# Fitting a minibinder to a Sphingomonas sorting-domain protein

The target is a PEPxxWA-CTERM sorting domain-containing protein from Sphingomonas, and the sequence used here may represent one domain of it. The site is a surface of strands bordered by loops rich in aspartate.

Target sequence: MTTRHMLMAFTAPIALIAAPADAAIFAFNLTGATNAAFTIDSALLAPPAYADADTFIVDGIAGVFDGSAGTAESITFNVASFDGGLTIQLGSAFLNFFGSQLFTGSTTAPTFLTGSFALLEDGDLDLPATLTIGEVVSPVPEPASWAMMMAGFGIVGYAMRRRRAVVRFAAA

Starting binder, a 73-residue minibinder: QKKKKKKGKKVTEEDLFRLFRRMIKVYYTYQITLFRLFQSGNFELLRKVQKRFPKKMEQLLEKFLEAYEEYKQ

Predicted starting complex, target first:
């Protein structure tokens, strides 16, 4: 019964290091009057570069915007009560899209929703836009003679990354 | 010249609320961006954004007022 204090002291530093969360890459494909393709690493959401009650912002997002490779200075995401959607900042230009909220959780710890979302692009008239958000899953090597060697290395890499957190807590 | 009357659709209260929410969202987005550019010392981009901001807000206000006049009829 007296070892409780030692366990609490030892687990606090382990909890602060916490199991490494697997980074996920989310692919965004926007079609309509504006076409854009970009990816956001989920590490940029822990925490976002800016967050308040209604909004979070990620910075420096590389992509293809209307056929031109570039970097969005920022991409802003809003809660539903603040007209949802996203805003893409390309230099001094702002491309605004209104619609549903594209994330769950808080603006300080958001998680992207996946799927297809109908948005309205800000312009002289409401312009329909479609945004797809998908998680980029590490490819499972297809069965092929040359690809089978890569499958062994890939599976071991994933297993090692997923096991670290469980082993450390179990040892306490 | 006078073909605008063939639109046929009346502006709804929901349309007015949507246009108003757009103005608020765009206003806050610009303000947050201007603040962050000032904090980071990117004064060149700050000036360019600041120049665009009033023009964008005027465009949104014109859309709202135009819709409001149509709604009143």
């Amino acid at each position: 019964m007296t070892t409780r204090h030692m366990l609490m002291a030892f687990t606090a530093p382990i909890a602060l290091i916490a199991a490494p969360a697997d980074a996920a890459i989310f692919a965004f494909n926007l079609t309509g009057a504006t076409n854009a393709a970009f990816t956001i690493d989920s590490a940029l959401l822990a925490p976002p570069a800016y967050a308040d009650a209604d909004t979070f912002i990620v910075d420096g997002i590389a992509g293809v915007f209307d056929g031109s490779a570039g970097t969005a200075e920022s991409i802003t995401f809003n809660v539903a009560s603040f007209d949802g959607g996203l805003t893409i900042q390309l230099g001094s230009a702002f491309l605004n899209f209104f619609g549903s909220q594209l994330f769950t959780g808080s603006t300080t710890a958001p998680t992207f929703l996946t799927g297809s979302f109908a948005l309205l692009e800000d312009g002289d008239l409401d312009l329909p836009a479609t945004l797809t958000i998908g998680e980029v899953v590490s490819p499972v090597p297809e069965p092929a003679s040359w690809a089978m060697m890569m499958a062994g290395f890939g599976i071991v890499g994933y297993a090692m990354r997923r096991r670290r957190a469980v082993v450390r807590f179990a040892a306490a | 010249q006078k073909k605008k009357k063939k639109k046929g659709k009346k502006v709804t209260e929901e349309d007015l609320f949507r246009l108003f929410r757009r103005m608020i969202k765009v206003y806050y987005t610009y303000q947050i961006t201007l603040f962050r550019l000032f904090q980071s010392g990117n004064f060149e981009l700050l000036r360019k954004v600041q120049k665009r901001f009033p023009k964008k807000m005027e465009q949104l206000l014109e859309k709202f007022l135009e819709a409001y006049e149509e709604y009143k009829q």

Binder helix 1 lies across the target's aromatic residues Y50, F82, F94 and F98. Helix 2 meets the target from G91 to F94 and at the acidic loop around D122. All structures and rankings here are computed predictions, with no binding measurements behind them. Each design is made from, and compared with, the parent, meaning the top-ranked sequence at that point.

## Helix 2 and the flanks of helix 1

The first design is V49Q+K63Y. Binder V49 rests against target S92 and F94, while binder K63 forms a salt bridge with target D122, hydrogen-bonds to the G123 backbone and touches D124. The design ranks far worse, and its position on the target cannot be modelled reliably. A polar amide may suit the phenylalanine ring poorly, and tyrosine has no positive charge to offer the acidic loop.

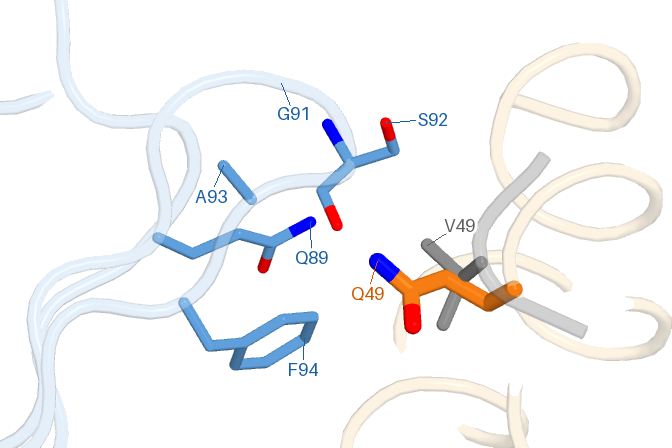
V49Q, laid onto the parent's pose near target S92 and F94, with the old side chain gray, the new one orange and target residues blue. These views use one predicted model apiece and draw its polar contacts as dashes; a bond that most other predictions lack is treated as absent in the text.

V49N+K63L replaces the same valine and lysine with a shorter amide and an aliphatic side chain. This too ranks far below the parent, with no dependable placement. Both designs give up a nonpolar contact and a charge pair, so either loss could be responsible.

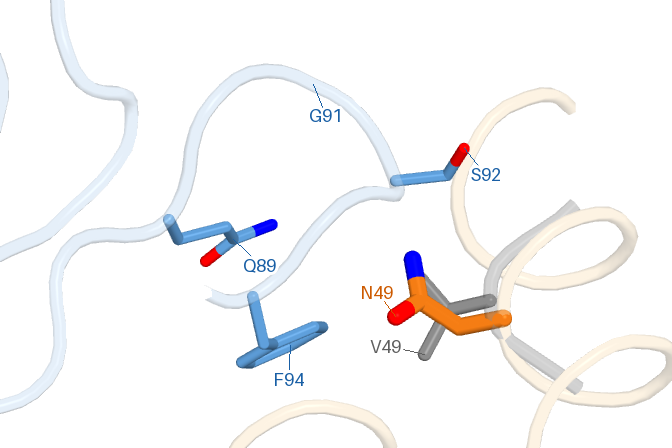
V49N, laid onto the parent's pose near target Q89, G91, S92 and F94.

In R18M+L45Y, the edits replace an arginine paired with target D126 and a leucine lying against target G91 and S92. The result ranks far worse, and the pose is too uncertain to read. Methionine cannot form a salt bridge, and tyrosine may fit badly where leucine sits close to the target backbone.

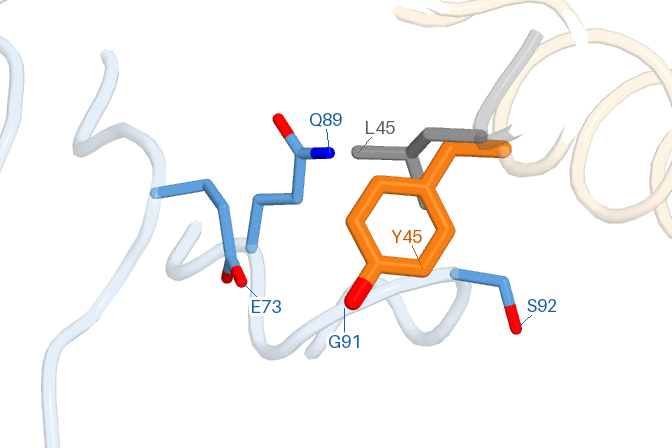
L45Y beside target E73, Q89, G91 and S92.

Next comes R36K+K63L. Binder R36 lies along target Y50 and I57 and pairs with D59, and K63 again starts at the acidic loop. The ranking is far worse, with no trustworthy pose. Lysine preserves the charge at 36 but lacks arginine's reach and flat guanidinium group. That may matter, although the loss of K63 could also account for the drop.

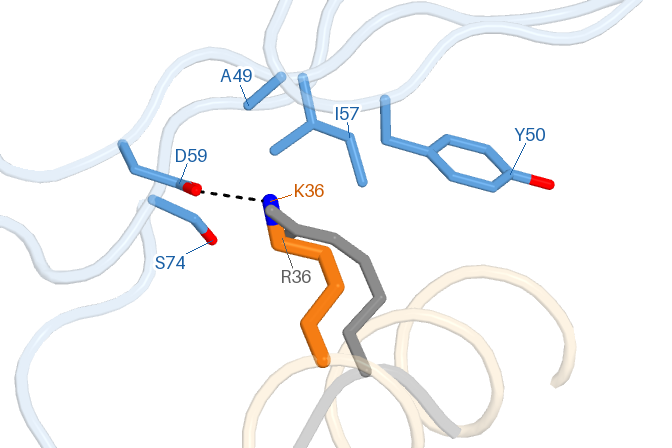
R36K with target Y50, I57 and D59.

## Helix 1 at the F82 loop and the surrounding rim

K25M+Y30W edits the middle of helix 1. Binder K25 hydrogen-bonds to target N78 and the backbone of G84 and F97, and also touches F98. Binder Y30 leans on target F94. The pair ranks far worse. M25 touches target F82 and F98 but makes none of the lysine's hydrogen bonds, W30 still meets F94, and binder T29 loses target T87. Nonpolar contact may be a poor substitute for hydrogen bonding at 25, though the bulkier W30 could contribute.

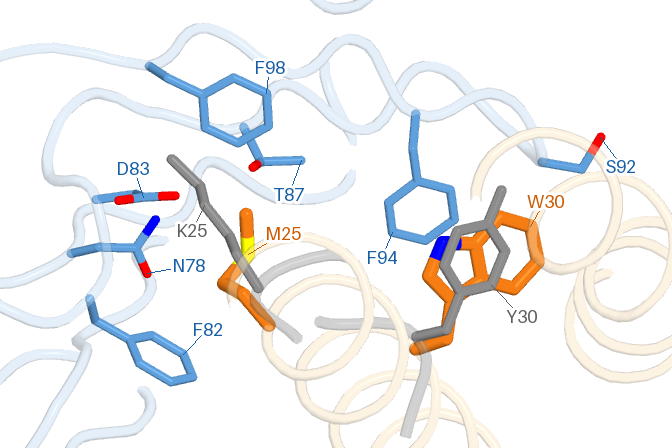
K25M and Y30W among target N78, F82, F94 and F98.

R21H+R36Y puts rings in place of the arginines that pair with target D83 and D59, the latter arginine also touching Y50 and I57. It ranks far worse and yields no credible arrangement of the complex. Tyrosine is neutral and histidine mostly so, which suggests a cost from giving up those charge pairs.

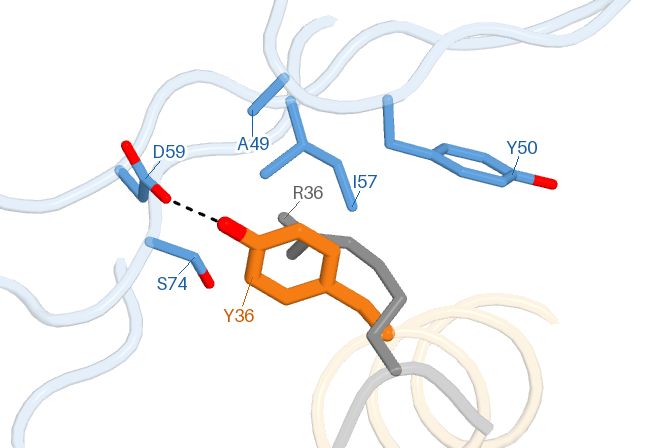
R36Y near target A49, Y50, I57 and D59.

Q1R+K25R changes a terminal glutamine that has no persistent contact with the target, along with the lysine bonded to target N78, G84 and F97. The design ranks better, and both edits pass into the new parent. R1 still makes no lasting contact. R25 lies against target N78, F82 and F98 and hydrogen-bonds to T87 and the backbone of F82, D83, G84, L86 and F97, while binder T29 loses its contact with T87. Arginine can donate hydrogen bonds in several directions, which plausibly suits this cluster of backbone oxygens, but neither edit is tested alone.

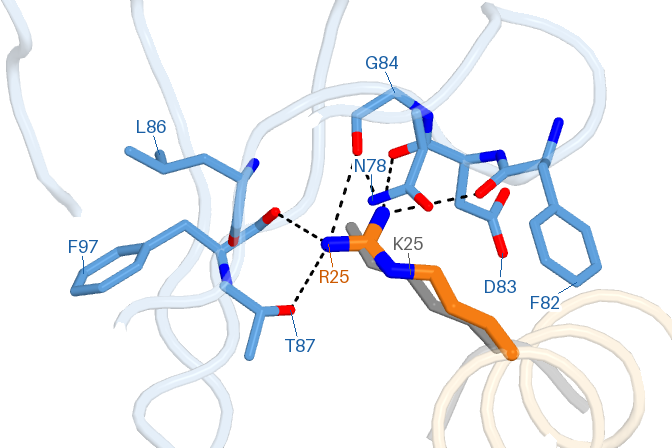
K25R surrounded by target N78, F82, D83, G84, L86, T87 and F97.

R25T+L45Y replaces that arginine, with its backbone bonds, and the leucine that now touches target E73 as well as G91 and S92. It falls far below the parent in rank, and no reliable pose emerges. Threonine is probably too short to reach the backbone oxygens. L45Y has also appeared in an earlier drop, so the cause remains ambiguous.

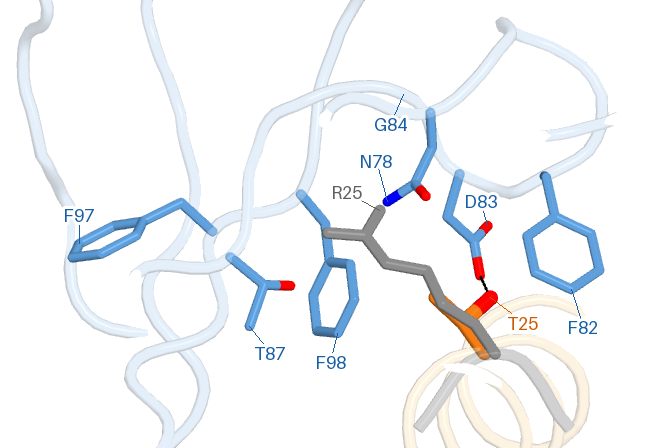
R25T facing target N78, F82, G84, F97 and F98.

With R21N+L45Q, amides replace the arginine paired with target D83 and the leucine against E73, G91 and S92. This ranks far worse. N21 only grazes target S81, whereas Q45 touches S92 and hydrogen-bonds to the G91 backbone. The new bond apparently does not make up for losing the salt bridge, the leucine's nonpolar surface, or both.

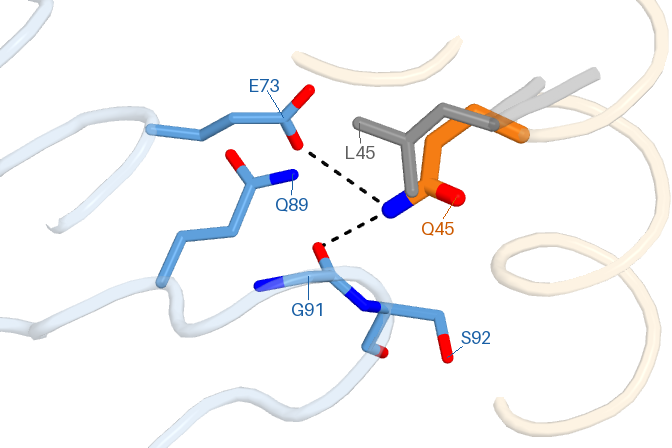
L45Q next to target E73, G91 and S92.

R36Y+L45T alters the arginine spanning target Y50, I57 and D59, together with the same leucine. Again the ranking is far worse. Y36 touches target A49 and hydrogen-bonds to D59 but leaves Y50 and I57, and T45 retains only G91. Elsewhere, binder Y28 gains target T55 and binder T29 regains T87. A neutral hydrogen bond may be worth less than the salt bridge, and threonine covers less of the target than leucine.

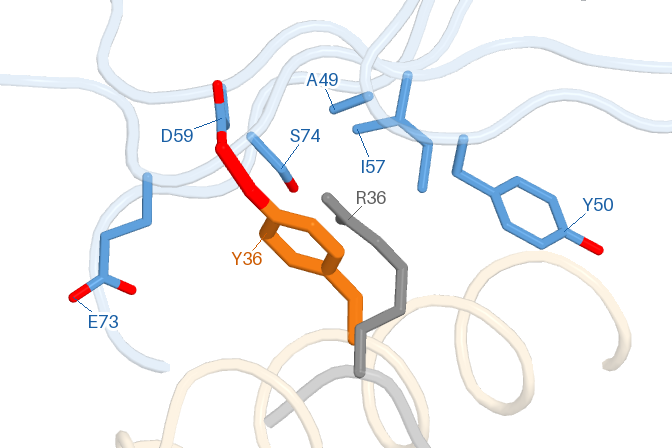
R36Y alongside target A49, Y50, I57 and D59.

## Helix 1 across the strands

V26I+Y28K changes a valine that just brushes target N96 and a tyrosine resting on target F82. It ranks better and becomes the parent, carrying both edits forward. I26 now sits against N96, while K28 keeps the F82 contact and forms salt bridges with target D52 and D54. Isoleucine's extra carbon may close a small gap, and lysine seems able to lay its chain beside the ring while its tip reaches the acids. Their separate contributions are unknown.

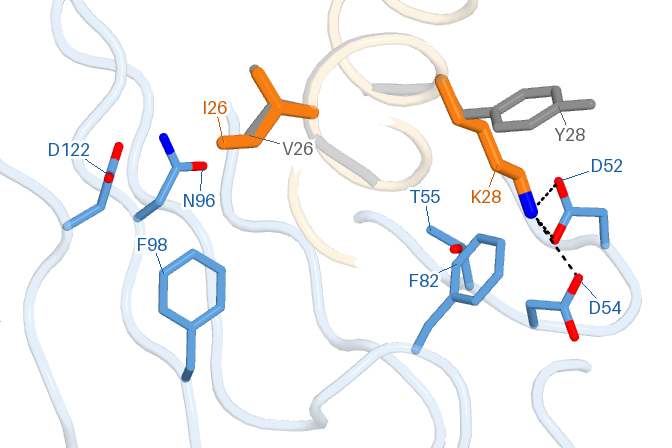
Y28K and V26I with target D52, D54, F82 and N96.

In this parent, binder R18 makes only a glancing contact with target D83, and binder T29 touches target F94. R18F+T29L makes both positions nonpolar. The combination ranks better, and both edits are kept. F18 lies against target D83, F98 and L120, and L29 reaches T76 and T87 as well as F94. Binder R22 gains a salt bridge to target D122, and binder K63 gains one to D126. Binder I24 loses target F82, and binder R25 and R52 lose their bonds to the backbone of target L86 and S92, respectively.

Burying more nonpolar surface is a plausible reason for the pair's gain. The earlier R18M was also nonpolar, but it came with L45Y in a parent where R18 still had a salt bridge, so it is not a direct comparison.

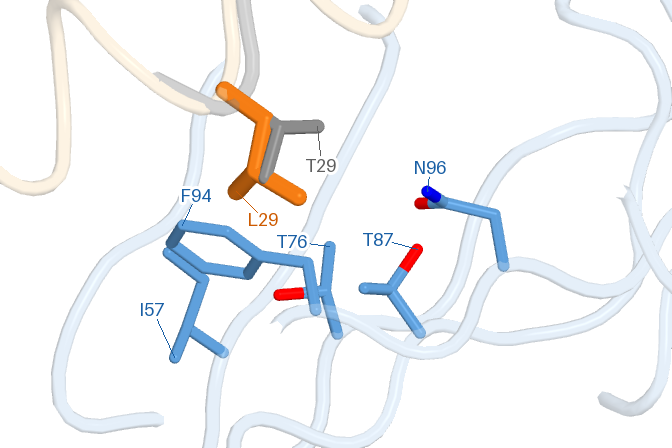
T29L amid target T76, T87 and F94.

## Charged and polar contacts on both helices

R36E+K63E reverses two charges. Binder R36 meets target Y50, I57 and D59, and binder K63 now bonds to target D126 and the G123 backbone. The design ranks far worse. E36 ends up near target D59 and E63 near D124, where repulsion between acids is likely. Binder F18 also loses target L120, and binder R22 loses D126. Small contact gains at binder I24, R25 and K28 evidently do not compensate.

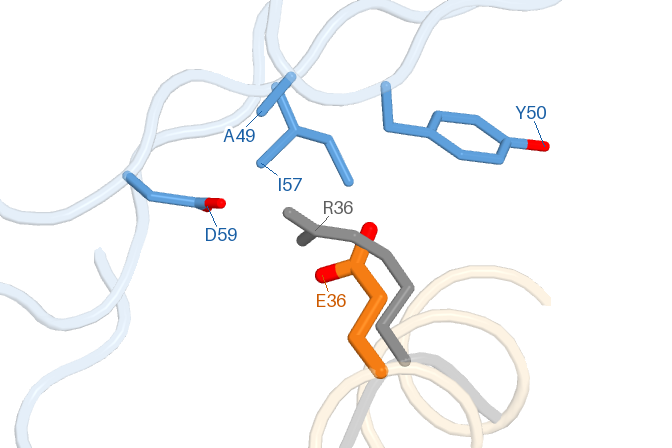
R36E near target Y50, I57 and D59.

R22M+R25Q replaces an arginine that touches target F98 and pairs with D122 and D126, plus the arginine bonded to the target backbone at F82 to G84 and F97. It ranks far worse than the parent. M22 touches F98 and D122 without salt bridges, and Q25 touches F82 and hydrogen-bonds to D83, leaving most of the old network unmade. Binder F18 gains target G123, but binder K63 loses its bonds to G123 and D126. As with methionine and threonine at 25, a neutral side chain seems a poor match, though the charge lost at 22 may matter too.

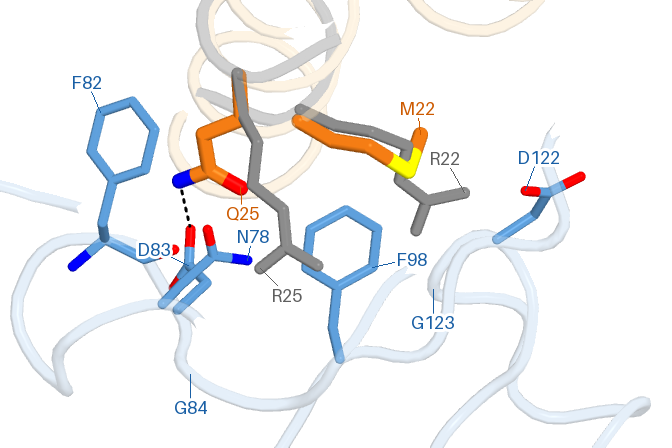
R25Q and R22M with target F82, D83, F98 and D122.

I26H+R52T edits the isoleucine against target N96 and an arginine that hydrogen-bonds to target S92 and lies along S92 and A93. This design ranks worse. H26 only skims target F94 and N96, and T52 bonds to the S92 backbone but no longer touches A93. Binder Y30 loses target F94, while binder K28 gains a bond to T55 and binder K63 a salt bridge to D122. Looser packing around this strand is a possible explanation.

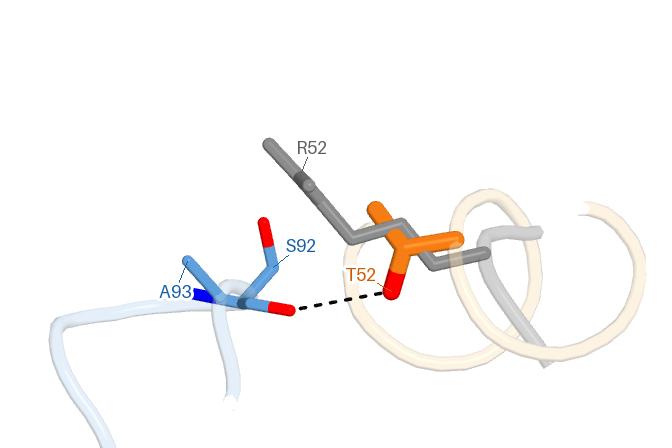
R52T beside target S92 and A93.

## The whole interface

The best design carries Q1R+R18F+K25R+V26I+Y28K+T29L. It ranks far better than the start, and its interface is predicted with confidence.

Final sequence: RKKKKKKGKKVTEEDLFFLFRRMIRIYKLYQITLFRLFQSGNFELLRKVQKRFPKKMEQLLEKFLEAYEEYKQ

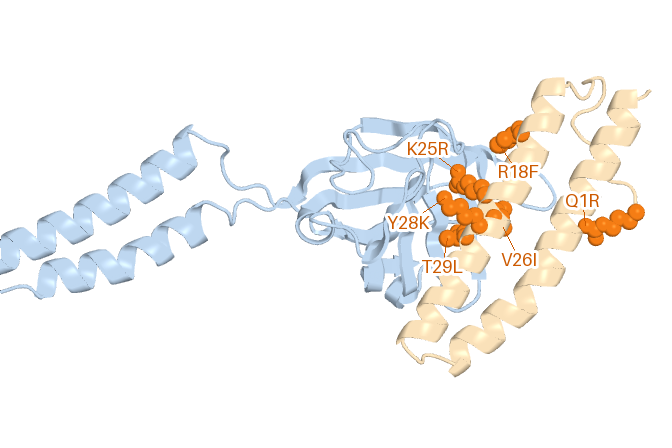
The final complex, with the target pale blue, the binder pale orange and side chains that differ from the start shown as orange spheres.

Because the edits come in pairs, preferences at single positions are inferences. The predictions favor a nonpolar face on helix 1: phenylalanine at binder 18 against target F98 and L120, isoleucine at 26 against N96, and leucine at 29 against T76, T87 and F94. Binder Y30, T33 and V49 also cover target F94, while binder L45 and R52 lie along the target's G91 to A93 stretch.

Around that face, they favor long, positive side chains. Binder R25 supplies hydrogen bonds to the target backbone near F82 and F97. Binder R21 pairs with target D83, K28 with D52 and D54, and R36 with D59, while binder R22, K56 and K63 serve the loop from target D122 to D126.

The predictions argue against acids at binder 36 and 63, neutral replacements at 21, 22, 25, 36 and 63, amides at 49, and tyrosine or polar residues at 45. Even lysine at 36 appears only in a lower-ranked design, so arginine remains the favored choice there.